# Mutations in an antibody Fv modelled against a Croceicoccus DUF3168 protein

Target, a DUF3168 domain-containing protein from Croceicoccus (possibly a single domain of it): MEIELRSVMLNAFADNPVLSSELNSITEEAPARASLPWLAITTSASTDWSHKTGRGREIRVAVELQCRGDDPATAALLVRRIEKAIEDISEEQDGFTIVSAHFLRARTEQRRPAVRAILFEYRFRLLAH

Starting Fv: VH: QVQLQQSGADLVRPGASVKLSCTASGFTGDFLVIHWVKQRPEQGLEWIGRINLNSGDTKYAPKFQDKATLTADTSSNTAYLQLSSLTSEDTAVYYCGRWNKAISWGQGTTLTVSS VL: DIVMTQSQKLMSTSVGDRVSITCKASQIIEEELAWYQQKPGQSPKPLIYLASNRHTGVPDRFTGSGSGTDFTLTINNVQSDDLADYFCLQYYASPLTFGAGTKLELK

Structure prediction before any mutation:
């Protein structure tokens, strides 16, 4: 379920018109060489969330947006659209149901004078079909 | 600059199937998502669906789920629209497109379904 | 499905005039709206994205405005080359949906 969820998230980001137009890369790991801005699913971790009625997983996923530090309007646009893309993921998936997708936290980091990183963390709860 | 080249005009009989193609050139990104639309003079533009060429993931408008099948060949950056059980209602111009701020369209393929 | 309504199907104007073409969404779509120009025998060409941003190469006389549900494409100083159909497209939600179009003709 974790690998499948990460794939669902990448497709959701690529399918978002604003994200697909503005981002130079949408990947599972931070790209070694990509122009800003880019988006990556950096880490994930899963724990058992099974019930008497079925198997489940709780998955925490970290997503990183890196953008130019001198372009706050584009950064704000991208943040809103990342959140929208996650919220728009269909509950029913091939092989599992997304019971919940919960925003945990986001923080902004200045990596260099010209580089802003925005880190998102979400918690998903899935039930196997 | 990415250019979308679509297959040529086609004339087919009712009941047949057809496979239209859309080839991207000049693409340098990590992912490519191709959209398909149908245009008829009286009904305007209708979104059929889209395919992610890298993953094969598809999404369809509900009215086209039983009519259209989207596939891709990633080695040639080519997307395909297959239309089945053709009727006169399928006579239209079909466009493929990709997001570049807005959707930028290929040149279109005219499909005529006639006895 | 989000319905996009262009209430004006045909507009007649003269060179040098200012015209406004409207598009209304059946629900809030924020700014996820594009405008297209289509001339006979050609594919649609993008004019405006995100309601108000001009696409590459589009003259300044084309401006887009609005947000939420009510959107306007304004053509200042209409040229004879602006004879075309004009469509809106919402891309806020699947399925993507288009307005029925407004045909601009010159006297």
């Amino acid at each position: 379920m974790e690998i499948e969820l990460r794939s669902v998230m990448l497709n959701a980001f690529a399918d978002n018109p604003v994200l697909s137009s503005e981002l130079n890369s949408i990947t599972e790991e931070a790209p070694a060489r990509a122009s800003l801005p880019w988006l990556a699913i950096t880490t994930s971790a899963s724990t058992d969330w099974s019930h008497k009625t079925g198997r489940g997983r709780e998955i925490r996923v970290a997503v990183e947006l890196q953008c130019r530090g001198d372009d706050p309007a584009t950064a704000a646009l991208l943040v809103r659209r990342i959140e929208k893309a996650i919220e728009d993921i269909s509950e029913e998936q091939d092989g599992f149901t997304i019971v919940s997708a919960h925003f945990l936290r986001a923080r902004t980091e200045q990596r260099r004078p010209a580089v802003r990183a925005i880190l998102f963390e979400y918690r998903f709860r899935l039930l196997a079909h | 600059q990415v250019q979308l080249q679509q297959s040529g005009a086609d004339l087919v009989r009712p009941g047949a199937s057809v496979k239209l193609s859309c080839t991207a050139s000049g693409f340098t990104g990590d992912f490519l998502v191709i959209h398909w639309v149908k245009q008829r003079p009286e009904q305007g533009l209708e979104w059929i669906g889209r395919i992610n060429l890298n993953s094969g993931d598809t999404k369809y408008a509900p009215k086209f789920q039983d009519k259209a099948t989207l596939t891709a060949d990633t080695s040639s950056n080519t997307a395909y629209l297959q239309l089945s059980s053709l009727t006169s209602e399928d006579t239209a111009v079909y466009y493929c497109g990709r997001w570049n701020k807005a959707i930028s369209w290929g040149q279109g393929t005219t499909l005529t379904v006639s006895s | 499905d989000i319905v996009m309504t262009q209430s004006q199907k045909l507009m007649s104007t003269s060179v040098g005039d200012r015209v406004s073409i409207t598009c209304k969404a059946s629900q809030i779509i924020e700014e996820e709206l594009a405008w297209y120009q289509q001339k006979p025998g050609q594919s649609p060409k993008p004019l405006i994205y995100l309601a108000s941003n001009r696409h590459t190469g589009v003259p300044d006389r084309f401006t887009g405005s609005g947000s939420g549900t009510d959107f306007t494409l304004t053509i200042n100083n209409v040229q004879s080359d602006d004879l075309a159909d004009y469509f809106c497209l919402q891309y806020y939600a699947s399925p993507l949906t288009f307005g029925a179009g407004t045909k601009l003709e010159l006297k």

Residues are numbered sequentially along each chain. HC and LC mark the binder's heavy and light chains, and unprefixed residues belong to the target. No binder was made or assayed, and all structures and binding effects are predictions.

The site comprised helical residues from E4 to E22, the following loop and strand (L23 to T27), and a helical face carrying R80, R81 and K84. In the starting model, HC met the N11 to I26 stretch, while LC reached P17, R81 and K84.

## HC F31Y, N52D and K59E

This variant was predicted to bind far less tightly than the starting design and had no reliable pose. In CDR-H1, HC F31 had rested against A14, S20 and I26. In CDR-H2, HC N52 had hydrogen-bonded to N11, while HC K59 made no lasting contact. A hydroxyl in a snug pocket or added negative charge near D15 may have been costly, but the effects could not be separated.

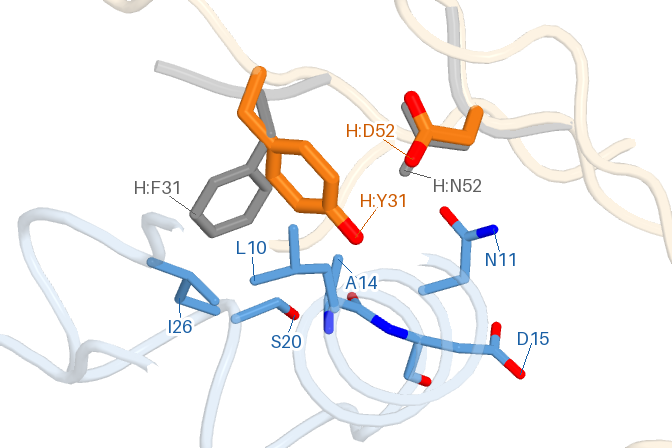
HC F31Y and N52D laid onto the earlier pose near N11, A14 and I26, with old side chains gray, new ones orange and target residues blue. Throughout, dashed lines are the polar contacts of just the one model drawn; the text goes by what most predictions agree on, which may be fewer bonds.

## HC R50K, S55L and K59R with LC Y92F

Introducing these mutations sharply lowered predicted affinity, leaving the binding mode uncertain. HC R50 had formed a salt bridge with D15, and HC S55 a hydrogen bond with N11. Lysine keeps the charge but lacks arginine's reach, and leucine has no hydroxyl, so either contact may have suffered. LC Y92 had hydrogen-bonded to K84 through its backbone, which phenylalanine could in principle still do.

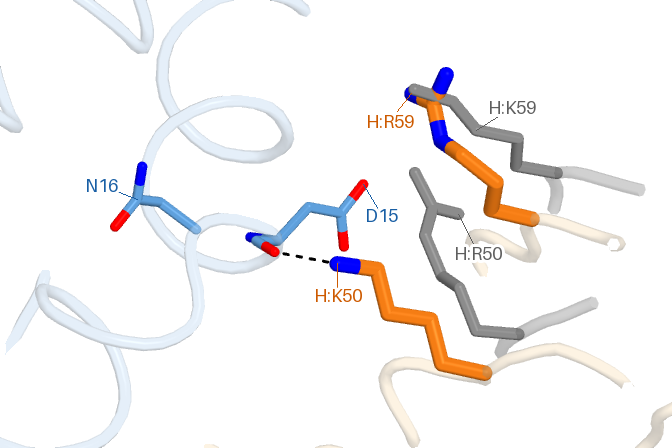
HC R50K and K59R with D15 and N16.

## HC W99F

With HC W99F, the binder's expected affinity fell. This CDR-H3 tryptophan had packed against P17, and phenylalanine kept that contact while also touching S21. The contacts alone did not explain the loss, although the broader indole may cover the proline better.

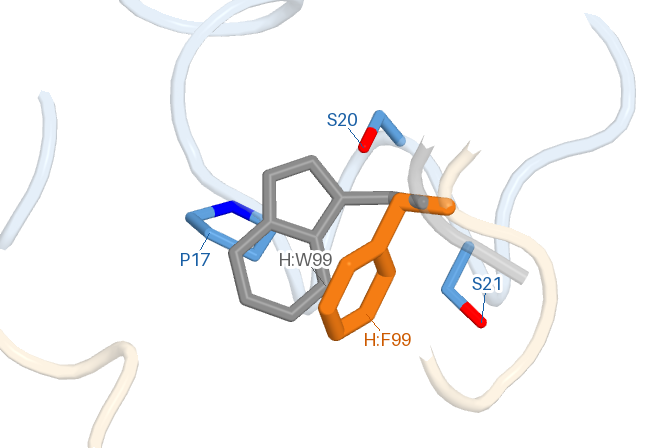
HC W99F beside P17, S20 and S21.

## HC D57H

HC D57H against the starting design was a tie in predicted binding. The CDR-H2 aspartate had only grazed N11, whereas histidine packed against it. The added contact brought no clear benefit, and the mutation was not kept.

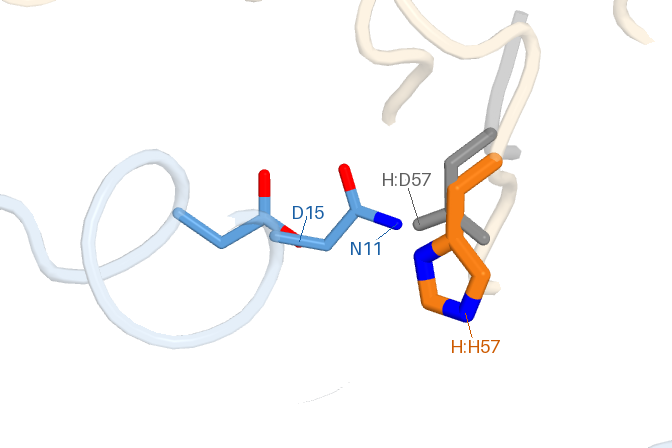
HC D57H with N11 and D15.

## HC S55I and K101L with LC L50V

The modelled complex was much weaker than the starting one, with no dependable pose. Isoleucine removed the HC S55 hydroxyl that had bonded to N11. HC K101 had made a salt bridge with E22 and a backbone hydrogen bond to S21, and LC L50 had lightly brushed V18, L77 and R81. Greasy side chains may suit the two polar sites poorly, though no single cause was established.

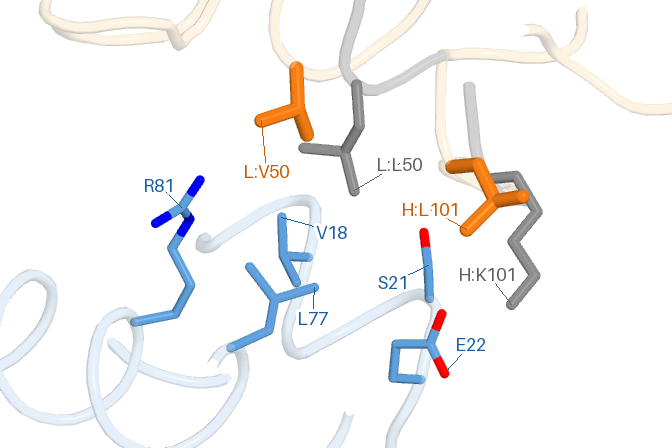
HC K101L and LC L50V with V18, S21, E22, L77 and R81.

## HC S55N and D57T with LC E30Y and E32Q

Introducing this set greatly reduced predicted affinity, and the Fv could not be placed reliably. LC E30 and E32, in CDR-L1, had both formed salt bridges with R81, which neutral replacements cannot do. That loss was a plausible cause, but both HC mutations also altered residues facing N11.

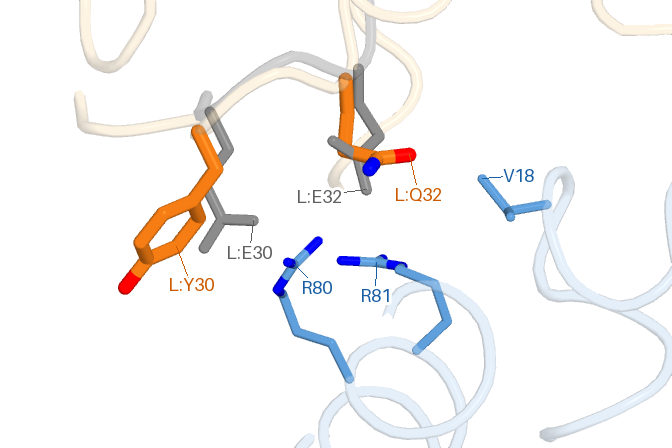
LC E32Q and E30Y with V18, R80 and R81.

## HC D57N, N100A, K101H and A102S

With these mutations, affinity was expected to fall steeply, and no trustworthy pose emerged. Apart from HC K101, which had engaged S21 and E22, the original residues had little or no target contact. Three consecutive substitutions may have reshaped CDR-H3, but the contacts did not identify the cause.

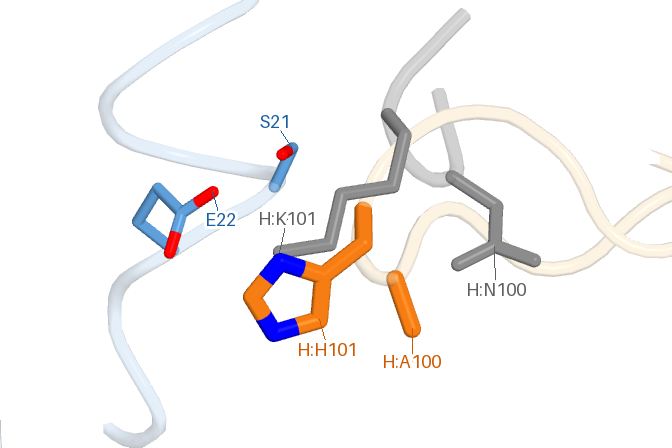
HC K101H and N100A beside S21 and E22.

## HC V33K

HC V33K against the starting design gave a large predicted advantage to the starting design. The CDR-H1 valine had only just touched A14, and the lysine variant had no well-defined pose. A long, charged side chain probably could not fit beside this small nonpolar residue, even with acidic D15 nearby.

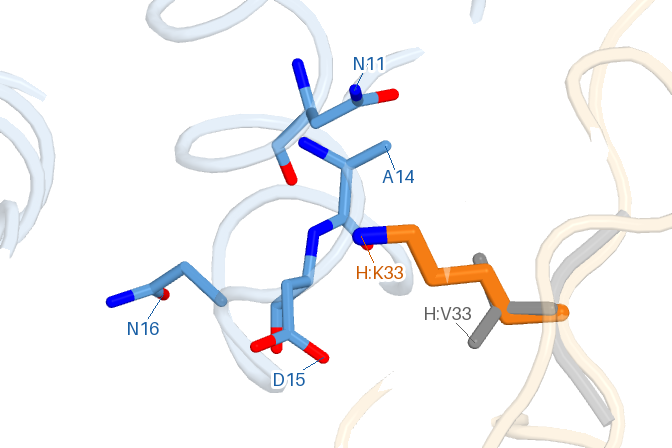
HC V33K laid onto the earlier pose near N11, A14 and D15.

## HC D57Y and T58I with LC E32D

This variant was predicted to bind more tightly and became the best design so far. HC Y57 packed against both V8 and N11, where aspartate had hardly reached N11, while HC I58, like the threonine, made no stable contact. LC D32 gave up packing against R81 but kept the salt bridge, and LC Y91 gained contact with V18. The tyrosine's wider coverage of the helix may have helped, although it was not tested alone.

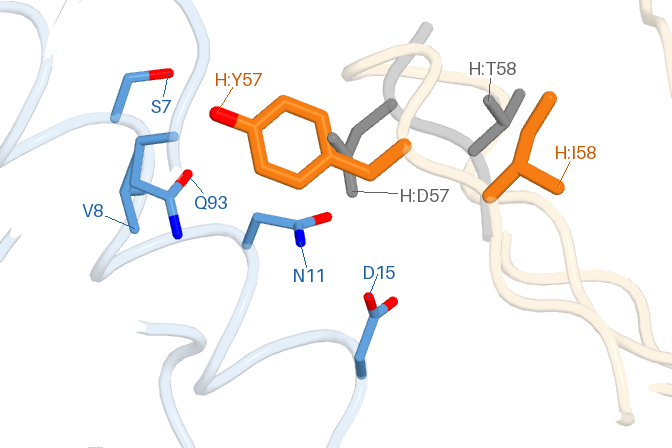
HC D57Y and T58I with S7, V8, N11 and D15.

## LC A93D

Introducing LC A93D raised predicted affinity, and the mutation was carried forward. The CDR-L3 alanine had made no lasting contact, whereas aspartate formed a salt bridge with K84. That attraction apparently outweighed repulsion from nearby D88.

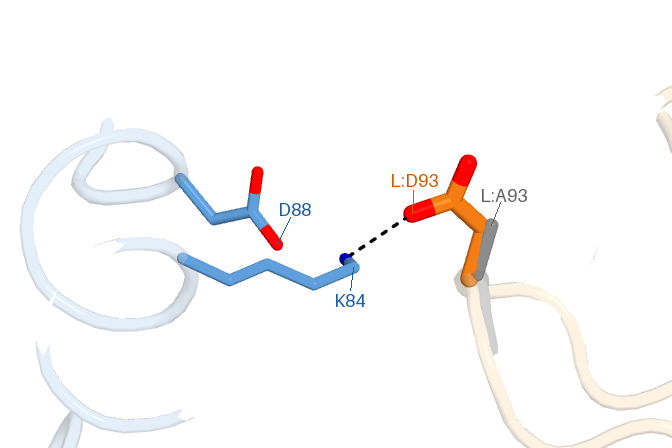
LC A93D with K84 and D88.

## HC K101A with LC Y91W and Y92H

With these mutations, expected affinity dropped far below that of the best design so far, and the pose was unresolved. HC K101 had contacted S21 and E22, LC Y91 had packed against P17 and V18, and LC Y92 against R81 and K84. Changing both CDR-L3 tyrosines may have spoiled the fit across these two target surfaces.

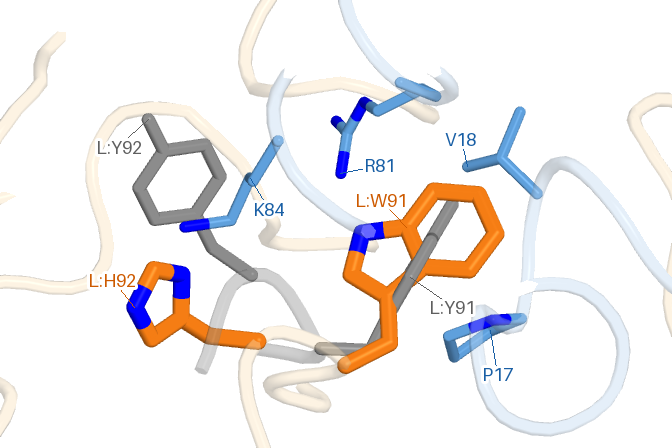
LC Y91W and Y92H with P17, V18, R81 and K84.

## LC Y91W

LC Y91W against the best design so far was a large predicted loss, again without a reliable pose. The bulkier indole probably did not fit the space that tyrosine had filled against P17 and V18. This mutation alone could therefore account for the preceding result.

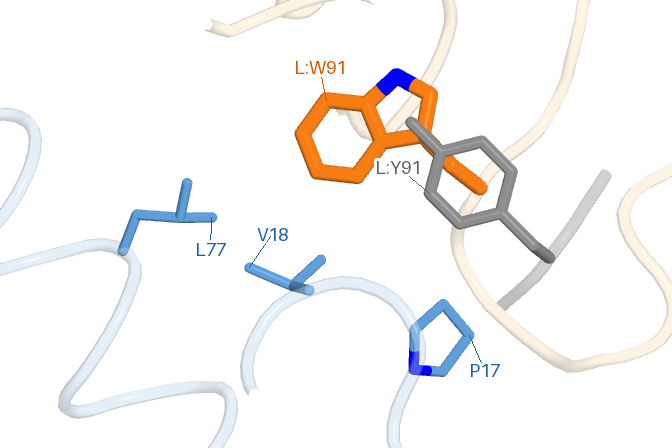
LC Y91W with P17, V18 and L77.

## HC G29K, N100D, K101G and I103L

The modelled complex was tighter than the best design so far, and all four mutations were kept. HC G29 had made no stable contact, but lysine packed against N24 and hydrogen-bonded to the backbone of S20, S21 and L23. Its amine probably suited the carbonyls exposed at the helix end. HC D30 gained a hydrogen bond to the I26 backbone, and both it and HC F31 now packed against S25.

HC G101 kept the backbone bond to S21 but lost the E22 salt bridge, which was thus dispensable in this setting. HC D100 still only grazed S21, and HC L103 stayed off the target. The CDR-H1 contacts were the likeliest source of the gain, but no mutation was isolated.

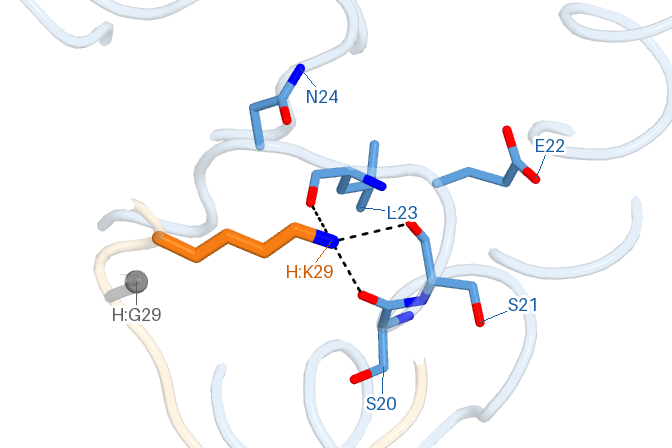
HC G29K beside S20, S21, L23 and N24.

## HC D30Y and Y57L with LC Y92R

Introducing these mutations lowered predicted affinity. HC Y30 packed against S25 and T27 but lost aspartate's hydrogen bonds to S25 and I26, and HC L57 reached N11 but not V8. LC R92 retained the K84 contacts while placing positive charge near R81 and K84. Elsewhere, LC E30 lost a salt bridge with R80, and HC F31 and W99 lost some packing. Any of the three could have contributed.

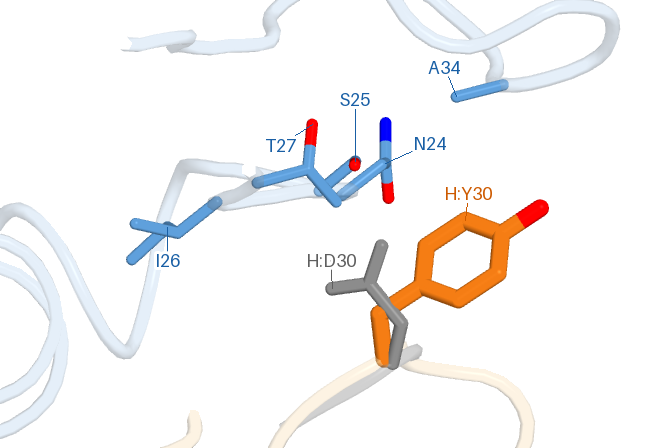
HC D30Y with N24, S25, I26 and T27.

## HC D30N and W99F with LC I29V and L33V

With this set, affinity was expected to hold roughly steady, and the best design so far was retained. HC N30 kept the I26 backbone bond but lost S25, HC F99 kept P17 but lost S20 and S21, and HC Y57 lost V8. Neither LC position made lasting target contact before or after. The contacts did not explain the tie, particularly as HC W99F alone had been unfavorable.

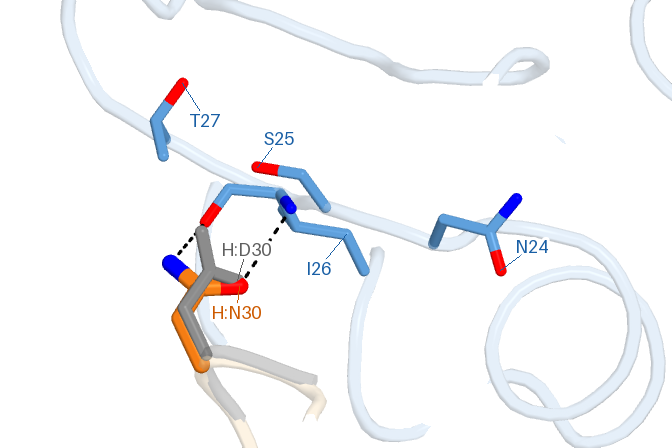
HC D30N with N24, S25, I26 and T27.

## HC F31E, S55H and Y57K with LC Y91D

In predicted binding, the best design so far held a wide advantage over this variant, which had no credible pose. Charged residues replaced three aromatics: HC F31 against A14 and I26, HC Y57 against V8, and LC Y91 against P17 and V18. Burying charge on these nonpolar surfaces was probably costly, and the HC S55 hydroxyl facing N11 was also removed.

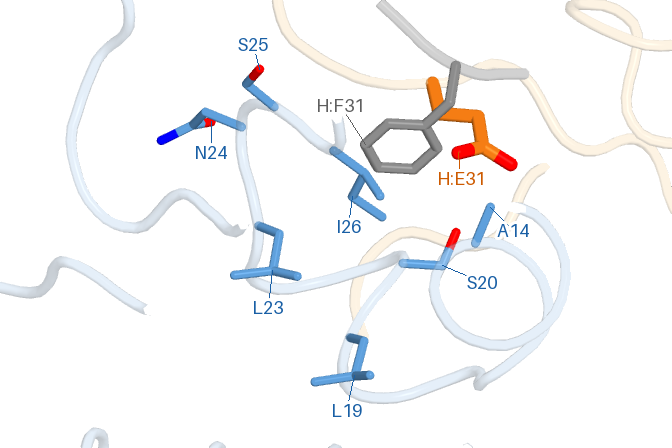
HC F31E laid onto the earlier pose near A14, S20, S25 and I26.

## HC K29N, D30Q and D100L

This variant was predicted to bind less tightly than the best design so far. HC N29 lost all of lysine's contacts at the helix end, and HC Q30 bonded to the N24 backbone instead of S25 and I26. HC L100 still merely brushed S21. LC Y92 gained packing against R81, while HC W99 lost S20 and S21. The result fitted an anchoring role for HC K29 and D30 without separating them.

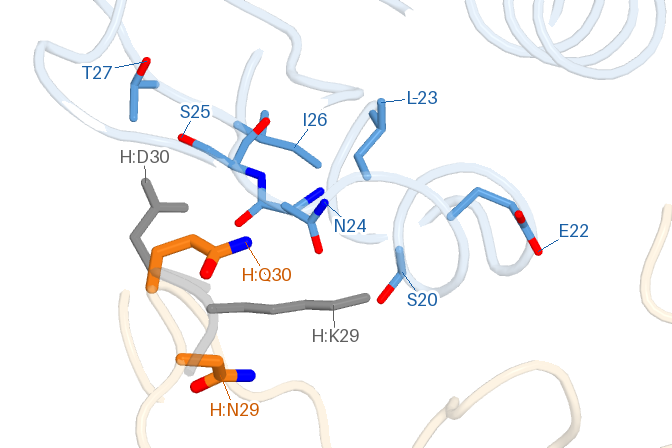
HC D30Q and K29N with S20, L23, N24, S25 and I26.

## Final design and what the target wants

The best design overall carried HC G29K, D57Y, T58I, N100D, K101G and I103L with LC E32D and A93D. It was predicted to bind far better than the starting Fv, with a confidently modelled interface.

Final Fv: VH: QVQLQQSGADLVRPGASVKLSCTASGFTKDFLVIHWVKQRPEQGLEWIGRINLNSGYIKYAPKFQDKATLTADTSSNTAYLQLSSLTSEDTAVYYCGRWDGALSWGQGTTLTVSS VL: DIVMTQSQKLMSTSVGDRVSITCKASQIIEEDLAWYQQKPGQSPKPLIYLASNRHTGVPDRFTGSGSGTDFTLTINNVQSDDLADYFCLQYYDSPLTFGAGTKLELK

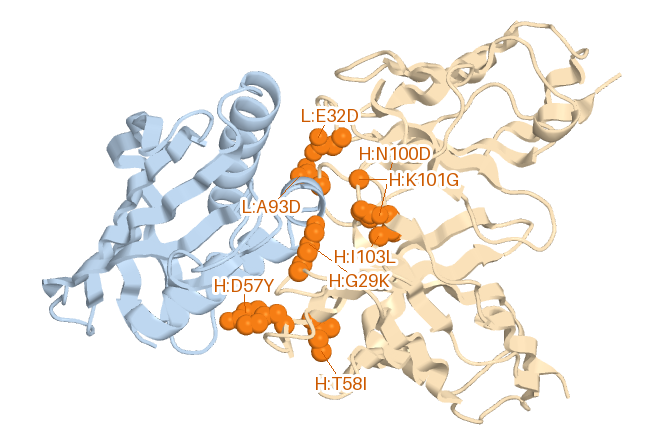
The final complex, with the target pale blue, the binder pale orange and side chains that differ from the start as orange spheres.

The predictions favored well-fitted aromatics on the target's nonpolar patches: HC F31 at A14 and I26, HC Y57 at V8, and HC W99 and LC Y91 at P17. They also favored acids at LC 30, 31, 32 and 93 facing R80, R81 and K84, with LC Y92 lying against K84. The favored polar contacts were HC K29 at the helix end, HC D30 at S25 and I26, HC R50 at D15, and HC N52 and S55 at N11. HC 101 could bond to S21 without a side chain.

The clearest changes to avoid were lysine at HC 33 and tryptophan at LC 91, each strongly disfavored alone. Combined mutations also argued, less directly, against charging the aromatic positions, replacing HC S55, neutralizing the LC acids or placing positive charge opposite R81 and K84.